Interviewer: What is the target?

Designer: Ribonuclease VapC, an RNA-cutting toxin. The site spans helical residues and neighbouring loops, mixing hydrophobic and charged side chains.

Interviewer: The target sequence is MRVILDTNVLLAALISPHGPPDMIYRAWRAARFELLTSAAQLDELRRVSRYPKLKTLLPAHRIGAMVNNMQRTIVLDVLPPLPEGVEANDPNDAFLLAMAMTGDADYLVTGDRRAGLLQRGHVGRTRIVTPAKFCAEAL

The starting nanobody is EVQLVESGGGLVQAGGSLRLSCVASGINLSNSLTAWYRQPPGNERDWVATIVDDVIAYADSVKGRFTVSRDNAKNTLYLQMNSLEPEDTATYYCWDLRKDIWGQGTLVTVSS

The predicted pose of the binder on its target:
Amino acid sequence: MRVILDTNVLLAALISPHGPPDMIYRAWRAARFELLTSAAQLDELRRVSRYPKLKTLLPAHRIGAMVNNMQRTIVLDVLPPLPEGVEANDPNDAFLLAMAMTGDADYLVTGDRRAGLLQRGHVGRTRIVTPAKFCAEAL
Amino acid sequence: EVQLVESGGGLVQAGGSLRLSCVASGINLSNSLTAWYRQPPGNERDWVATIVDDVIAYADSVKGRFTVSRDNAKNTLYLQMNSLEPEDTATYYCWDLRKDIWGQGTLVTVSS
């Protein structure tokens, strides 16, 4: 089972222990599924680790450990443009959809309810679900 | 162009309440980690609260008194401040991680 976690889900896992995002991250660390990431996603997380503004909430060592764990999984280097008929208004949504299609993901896990990803429900064979829904049906 | 605009600051008595707003344009707040910070007079900006998806975290100094919420339809982040203390006097800023931008700030003055 191949799974993409939205960057916000990964950040939420570090911010709030014992919630669905944290449970999913721990399930990945326990080898319950394969995580798909990309060079762009890892670079975004590295940038977050260098923000002094977030030091209290997201210590750099915790983000750094997450990045180190993730870079040893499936890392997508090149993301082609979305095919015709697959649209996104937000560049982050387009990026996640591109990862899902390129990596042949089973799941895309996101908390975004307004940006259209969850409303779309799926892209190709990839199901788009909330962290809570993923925990209930896949774990 | 991307912009964050804070409002709702003012003068309030200790024990009072204020509600701050941060209206975003050019970005979708529902897709980002956003936060409230405050800068007391003569001090550095301190973290107050963060929201990412449905997860919210607060600084210990404001926990139980301040509440963050977001209206995705209005692309607006809120900070409800109750039981205000003179130590809460500061310029309050919203911040967006994805674009690494600040608003202009809104001044809150809590008098004894």

How should I read the results?

Designer: Structures and outcomes alike are computed, and none is confirmed by experiment. Numbering is sequential along each chain, without an antibody scheme. Swapped residues belong to the binder, and those they touch to the target. Each mutant is compared with the baseline, the best design so far.

Interviewer: Take Ser32 to Tyr, Val52 to Lys and Trp95 to Val. Ser32 grazes Asn8, Val52 rests on Asn8 and Ala12, and Trp95 lies against Tyr51, Lys53 and Leu54.

Designer: The modelled interface deteriorates sharply, leaving no reliable pose. Burying a charge or losing the broad tryptophan ring could be responsible.

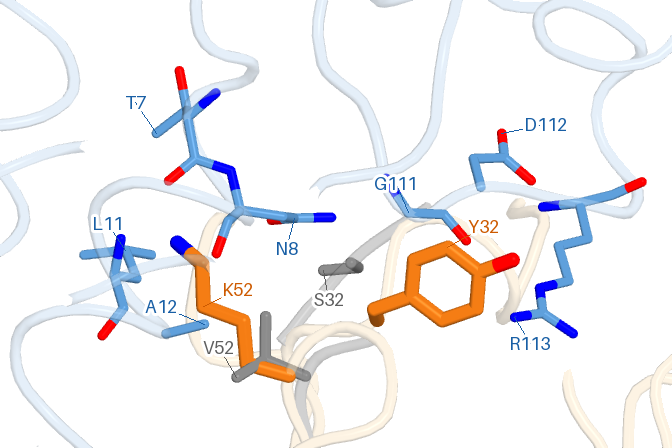
Val52 to Lys and Ser32 to Tyr, overlaid on the starting pose near Asn8 and Ala12, with old side chains gray, new ones orange and target residues blue. Here and below, any dashes link polar atoms that lie close in one sampled model; the text follows the consensus of the predictions, so the two can differ.

Interviewer: What about Ser30 to Arg and Leu33 to Phe? Ser30 skims Asn8, Asp112 and Arg114, and Leu33 brushes residues including Leu11 and Ile15.

Designer: It deteriorates. Arg30 meets Arg113, and Phe33 settles against Leu11, Ile15 and Leu57, but the binder's Asn72 loses Arg114. Placing arginine beside target arginines may be costly.

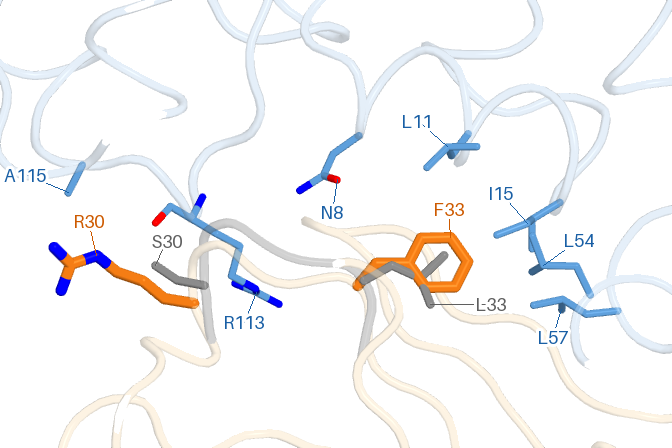
Leu33 to Phe and Ser30 to Arg, with Leu11, Ile15 and Arg113.

Interviewer: Asn31 hydrogen-bonds to Asp90 and, through its backbone, Asn8, while Arg98 bonds to Asn92. Suppose Asn31 to Tyr, Ser32 to Gln and Arg98 to Gly.

Designer: That mutant's modelled interface deteriorates. Tyr31 keeps the backbone bond and lies against Asp90, Asp112 and Arg114, Gln32 adds little, and Gly98 holds nothing steadily. Losing the Asp90 and Asn92 bonds probably hurts.

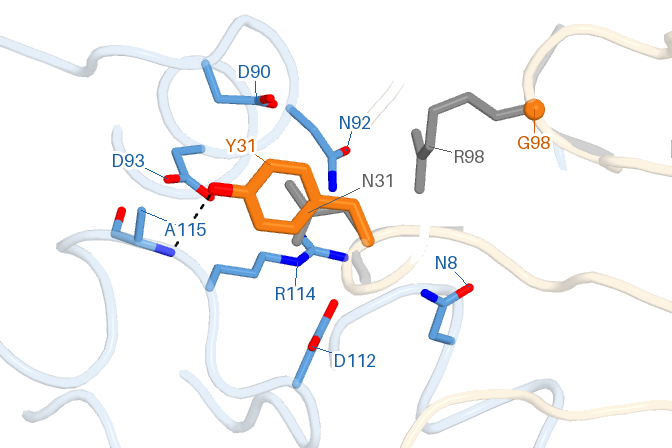
Asn31 to Tyr and Arg98 to Gly, with Asn8, Asp90 and Asn92.

Interviewer: And Asn28 to Ser, Val55 to Ile and Ala57 to Val? Val55 sits on Ala12, Ile15 and Ser16, while the others make only glancing contact.

Designer: A large deterioration follows, with no dependable placement. Perhaps there is little room for extra bulk beside Ile15.

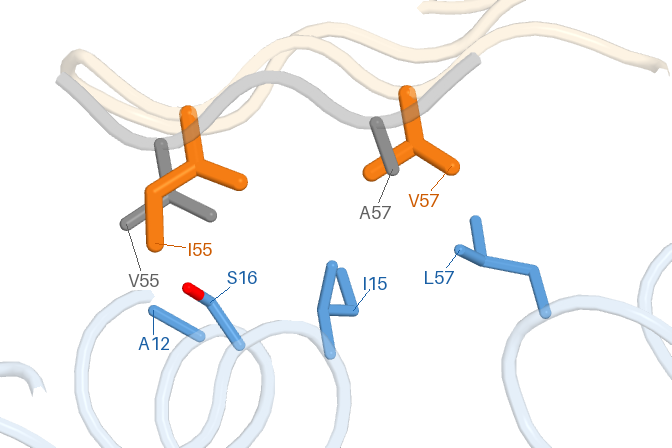
Val55 to Ile and Ala57 to Val, with Ala12, Ile15 and Ser16.

Interviewer: Leu97 covers Val48 and Tyr51. What comes of Leu97 to Ala with Ser32 to Met?

Designer: The modelled interface deteriorates greatly. Met32 reaches the target's Leu11 and Glu44, but Ala97 offers only a backbone bond to Tyr51. Alanine is probably too short to cover this hydrophobic patch.

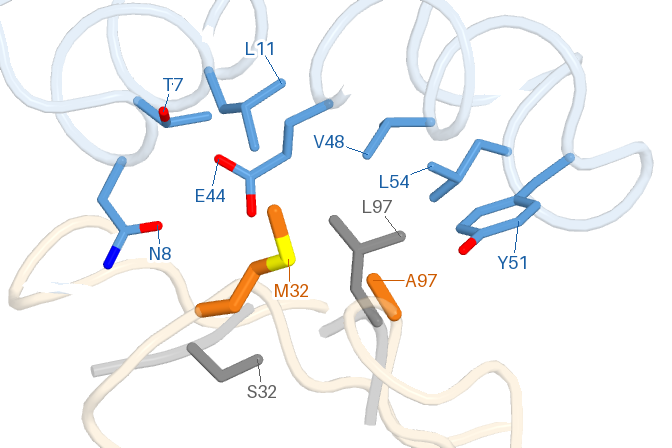
Leu97 to Ala and Ser32 to Met, with Leu11, Val48 and Tyr51.

Interviewer: Consider Asn31 to Arg, Val55 to Leu and Arg98 to Thr, at the contacts with Asp90, Ala12 and Asn92 respectively.

Designer: The deterioration is severe, and the binder finds no trustworthy pose. Arginine might suit Asp90 in charge yet be too long, though the other swaps are suspects too.

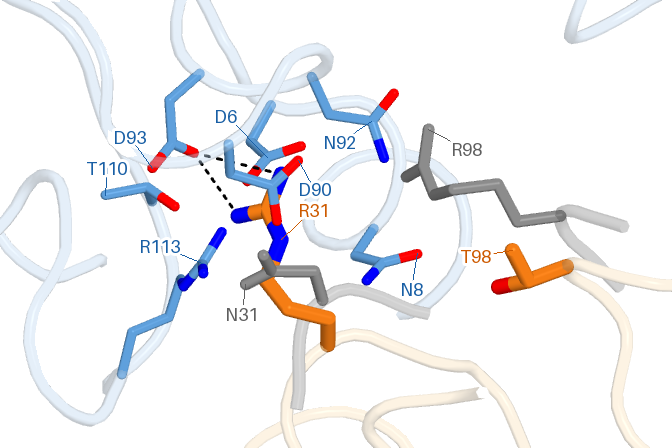
Asn31 to Arg and Arg98 to Thr, with Asp90 and Asn92.

Interviewer: Asp53 rests on Gly111. How does Asp53 to Glu fare, alongside Arg98 to Glu at the Asn92 contact?

Designer: The modelled interface deteriorates. Glu53 reaches Asn8, Val9 and Ala12 and bonds to Gly111's backbone, but approaches Asp6, which likely repels it. Glu98 scarcely reaches Asn92.

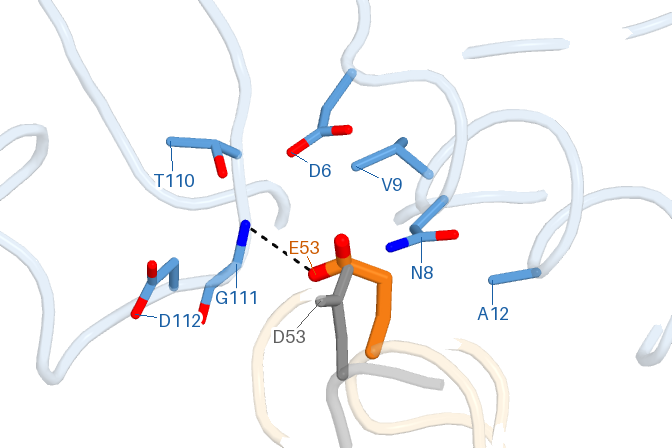
Asp53 to Glu, with Asp6, Asn8 and Gly111.

Interviewer: What if Trp95 to Val, beside Tyr51, Lys53 and Leu54, is paired with Arg98 to Gly, beside Asn92?

Designer: It deteriorates drastically, with no credible pose. An earlier mutant carrying Gly98 keeps its pose, so the missing tryptophan is the likelier cause.

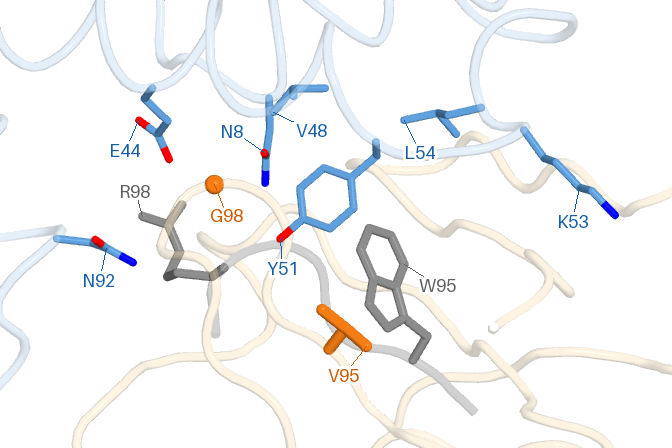
Arg98 to Gly and Trp95 to Val, with Tyr51, Leu54 and Asn92.

Interviewer: Thr50 touches Leu57, Val52 touches Asn8 and Ala12, and Arg98 touches Asn92. Take Thr50 to Trp, Val52 to Thr and Arg98 to Thr.

Designer: Here the modelled interface deteriorates steeply, and placement becomes uncertain. Tryptophan may crowd Leu57, and a hydroxyl may suit Ala12 poorly.

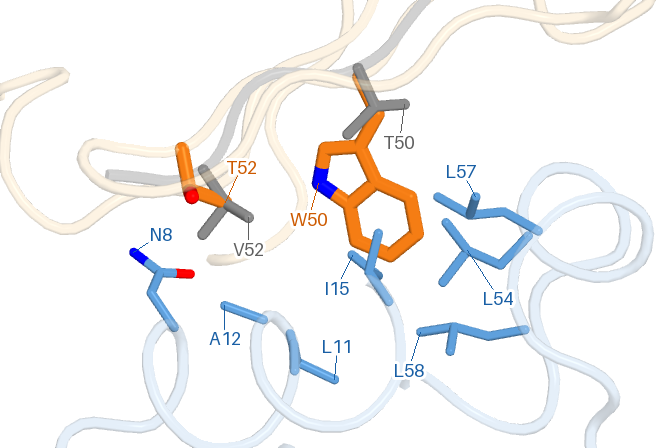
Thr50 to Trp and Val52 to Thr, with Ala12 and Leu57.

Interviewer: Asp100 touches Tyr51 and forms a salt bridge with Lys53. What about Asp100 to Glu, with Asn31 to Asp and Arg98 to Asn at the Asp90 and Asn92 bonds?

Designer: This brings a major deterioration and no convincing pose. Asp31 would plausibly face repulsion from Asp90.

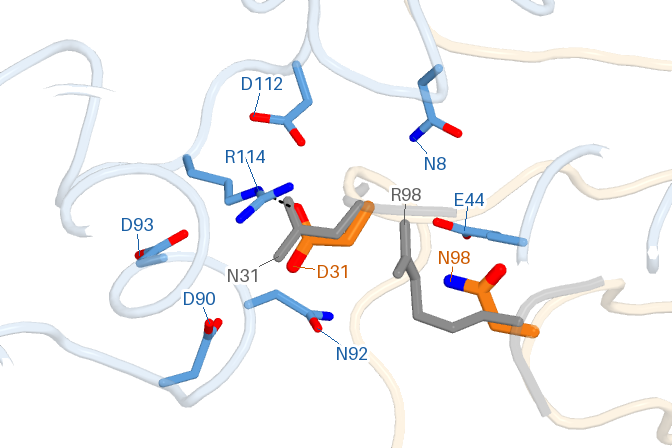
Asn31 to Asp and Arg98 to Asn, with Asp90 and Asn92.

Interviewer: And Ser30 to Ala, Asn31 to Ser and Arg98 to Glu? Ser30 makes light contact, while the others hold Asp90 and Asn92.

Designer: The modelled interface deteriorates. Ser31 bonds to Asp112 and Arg114 instead of Asp90, Ala30 grazes Asp112, and Glu98 has no stable partner. The binder's Asn72 also loses Arg114, so the new bonds apparently cannot compensate.

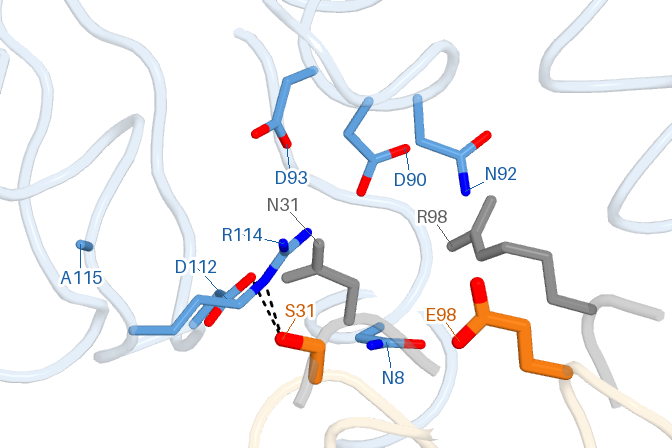
Asn31 to Ser and Arg98 to Glu, with Asp90, Asp112 and Arg114.

Interviewer: Take Ser30 to Tyr and Leu97 to Ile. Ser30 skims the Asp112 loop, and Leu97 covers Val48 and Tyr51.

Designer: The modelled interface improves, and both swaps enter the baseline. Ile97 lies against Tyr51 and Leu54, while Tyr30 makes only faint contact. The binder's Tyr37 gains a bond to Thr56, though other contacts go. Isoleucine's branching may fit better, but neither swap appears alone.

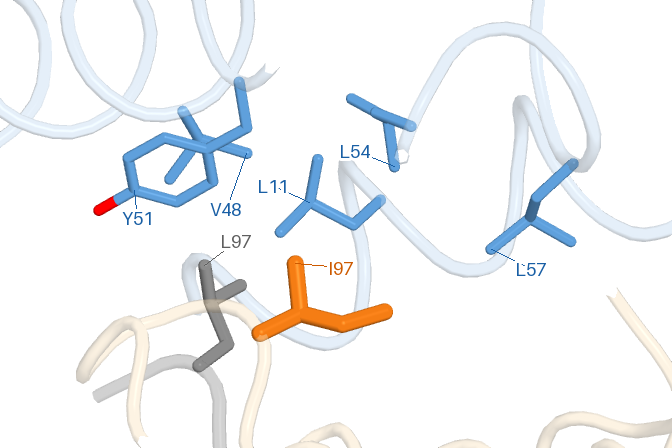
Leu97 to Ile, with Val48, Tyr51 and Leu54.

Interviewer: In this baseline Arg98 touches Thr7 and Leu11, bonds to Asn8 and Arg47, and pairs with the target's Glu44. Val52 rests on Asn8 and Ala12, and Asp100 on Tyr51. What about Val52 to Ile, Arg98 to Tyr and Asp100 to Asn?

Designer: An improvement results, and all three are carried forward. Tyr98 gives up the salt bridge but keeps the hydrogen bonds and spreads across Asn8, Glu44 and Val48. Ile52 and Asn100 retain their partners, and the binder's Asp53 gains a bond to Asn8. Fuller packing around Asn8 may explain it.

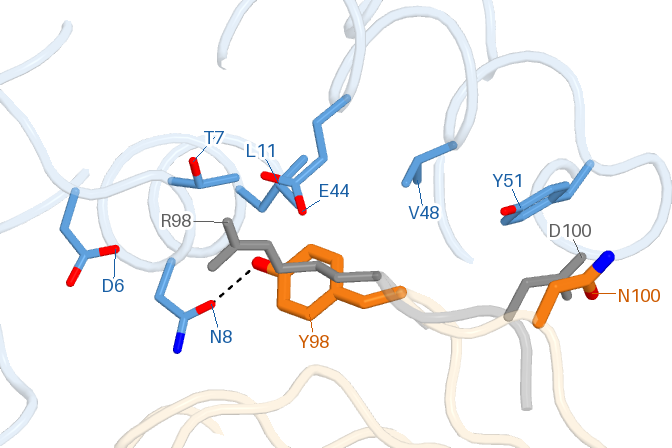
Arg98 to Tyr and Asp100 to Asn, with Asn8, Val48 and Tyr51.

Interviewer: Tyr30 now leans on Asp112, Thr50 on Leu57 and Asn100 on Tyr51. Suppose Tyr30 to Gly, Thr50 to Val and Asn100 to Leu.

Designer: The modelled interface deteriorates heavily. Val50 keeps Leu57 and Leu100 adds Arg47, but Gly30 hardly touches Asp112. The binder's Arg45 and Trp95 lose Lys53, and its Ile97 loses Tyr51. Glycine may loosen its loop, though the cause is unclear.

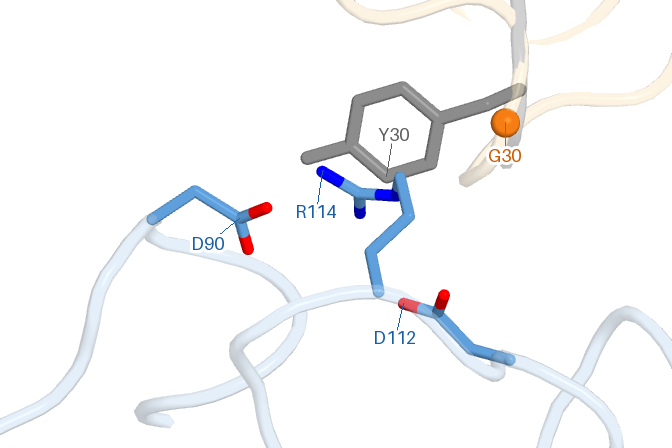
Tyr30 to Gly, with Asp90, Asp112 and Arg114.

Interviewer: What of Tyr30 to Asp beside Asp112, Ser32 to Tyr near Asn8, and Ile52 to Ala against Asn8 and Ala12?

Designer: It deteriorates badly, with no secure pose. Asp30 could repel Asp112, and Ala52 could leave a gap.

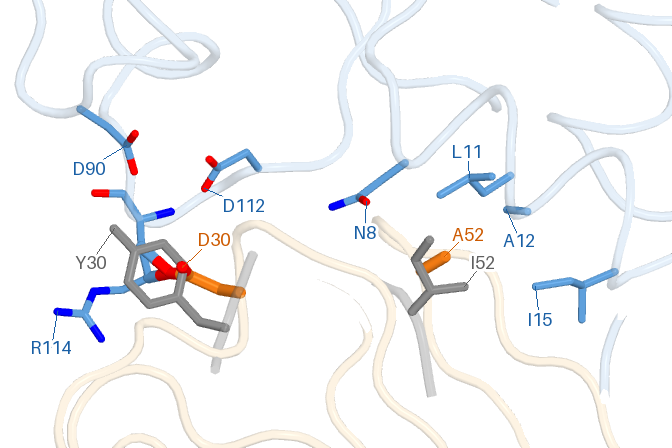
Tyr30 to Asp and Ile52 to Ala, with Asn8, Ala12 and Asp112.

Interviewer: Leu33 brushes Leu11 and Ile15, while Tyr98 reaches from Thr7 to Val48. How about Leu33 to Phe and Tyr98 to Arg?

Designer: The modelled interface holds about level, and the baseline stays. Phe33 contacts Leu11, Ile15, Leu54 and Leu57, and Arg98 regains its salt bridge, but the binder's Tyr30 and Ile97 lose Asp112 and Tyr51 respectively. Gains and losses may cancel.

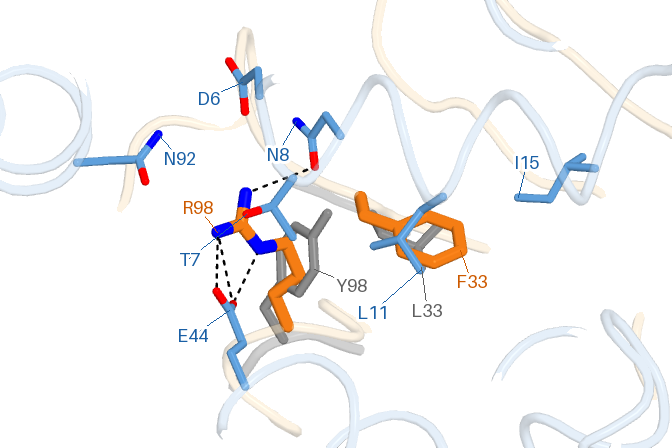
Tyr98 to Arg and Leu33 to Phe, with Leu11, Ile15 and Glu44.

Interviewer: Take Tyr30 to Leu, Trp95 to Thr and Tyr98 to Ile. Those rings rest on Asp112, the Tyr51 patch and the Asn8 region respectively.

Designer: The deterioration is large, and no pose is reliable. Smaller side chains probably cannot replace that aromatic surface.

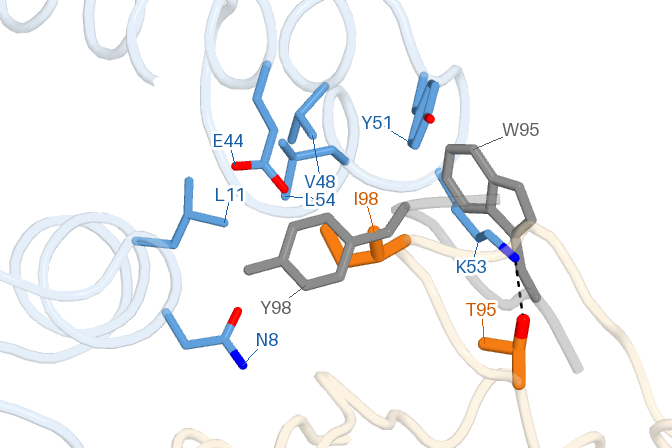
Tyr98 to Ile and Trp95 to Thr, with Asn8, Tyr51 and Leu54.

Interviewer: Which design is best overall?

Designer: The one carrying Tyr30, Ile52, Ile97, Tyr98 and Asn100. Its modelled interface is confidently placed and greatly improved over the start.

Its sequence is EVQLVESGGGLVQAGGSLRLSCVASGINLYNSLTAWYRQPPGNERDWVATIIDDVIAYADSVKGRFTVSRDNAKNTLYLQMNSLEPEDTATYYCWDIYKNIWGQGTLVTVSS

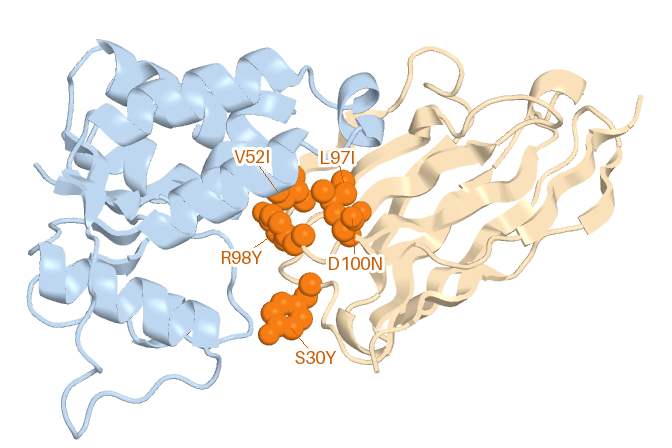
The final complex, with the target pale blue, the binder pale orange and changed side chains as orange spheres.

Interviewer: What does this target want from a binder?

Designer: Every mutant combines swaps, so individual preferences are inferences. The predictions favor the binder's Trp95 and a branched hydrophobe at 97 against the target's Tyr51 and Leu54. Binder framework residues Tyr37, Glu44, Arg45 and Trp102 hold the target's Lys53, while binder Trp47 and Thr50 cover Leu57.

Around the target's Asn8, they favor binder Asn31 and Asp53 for hydrogen bonds, isoleucine or valine at 52, and tyrosine or arginine at 98, long enough to bond and pack. Binder Tyr30, Val55 and Asn100 complete the contact. They disfavor shrinking binder positions 52, 95 or 97, enlarging 32 or 55, and bringing acidic side chains closer to the target's Asp6, Asp90 or Asp112.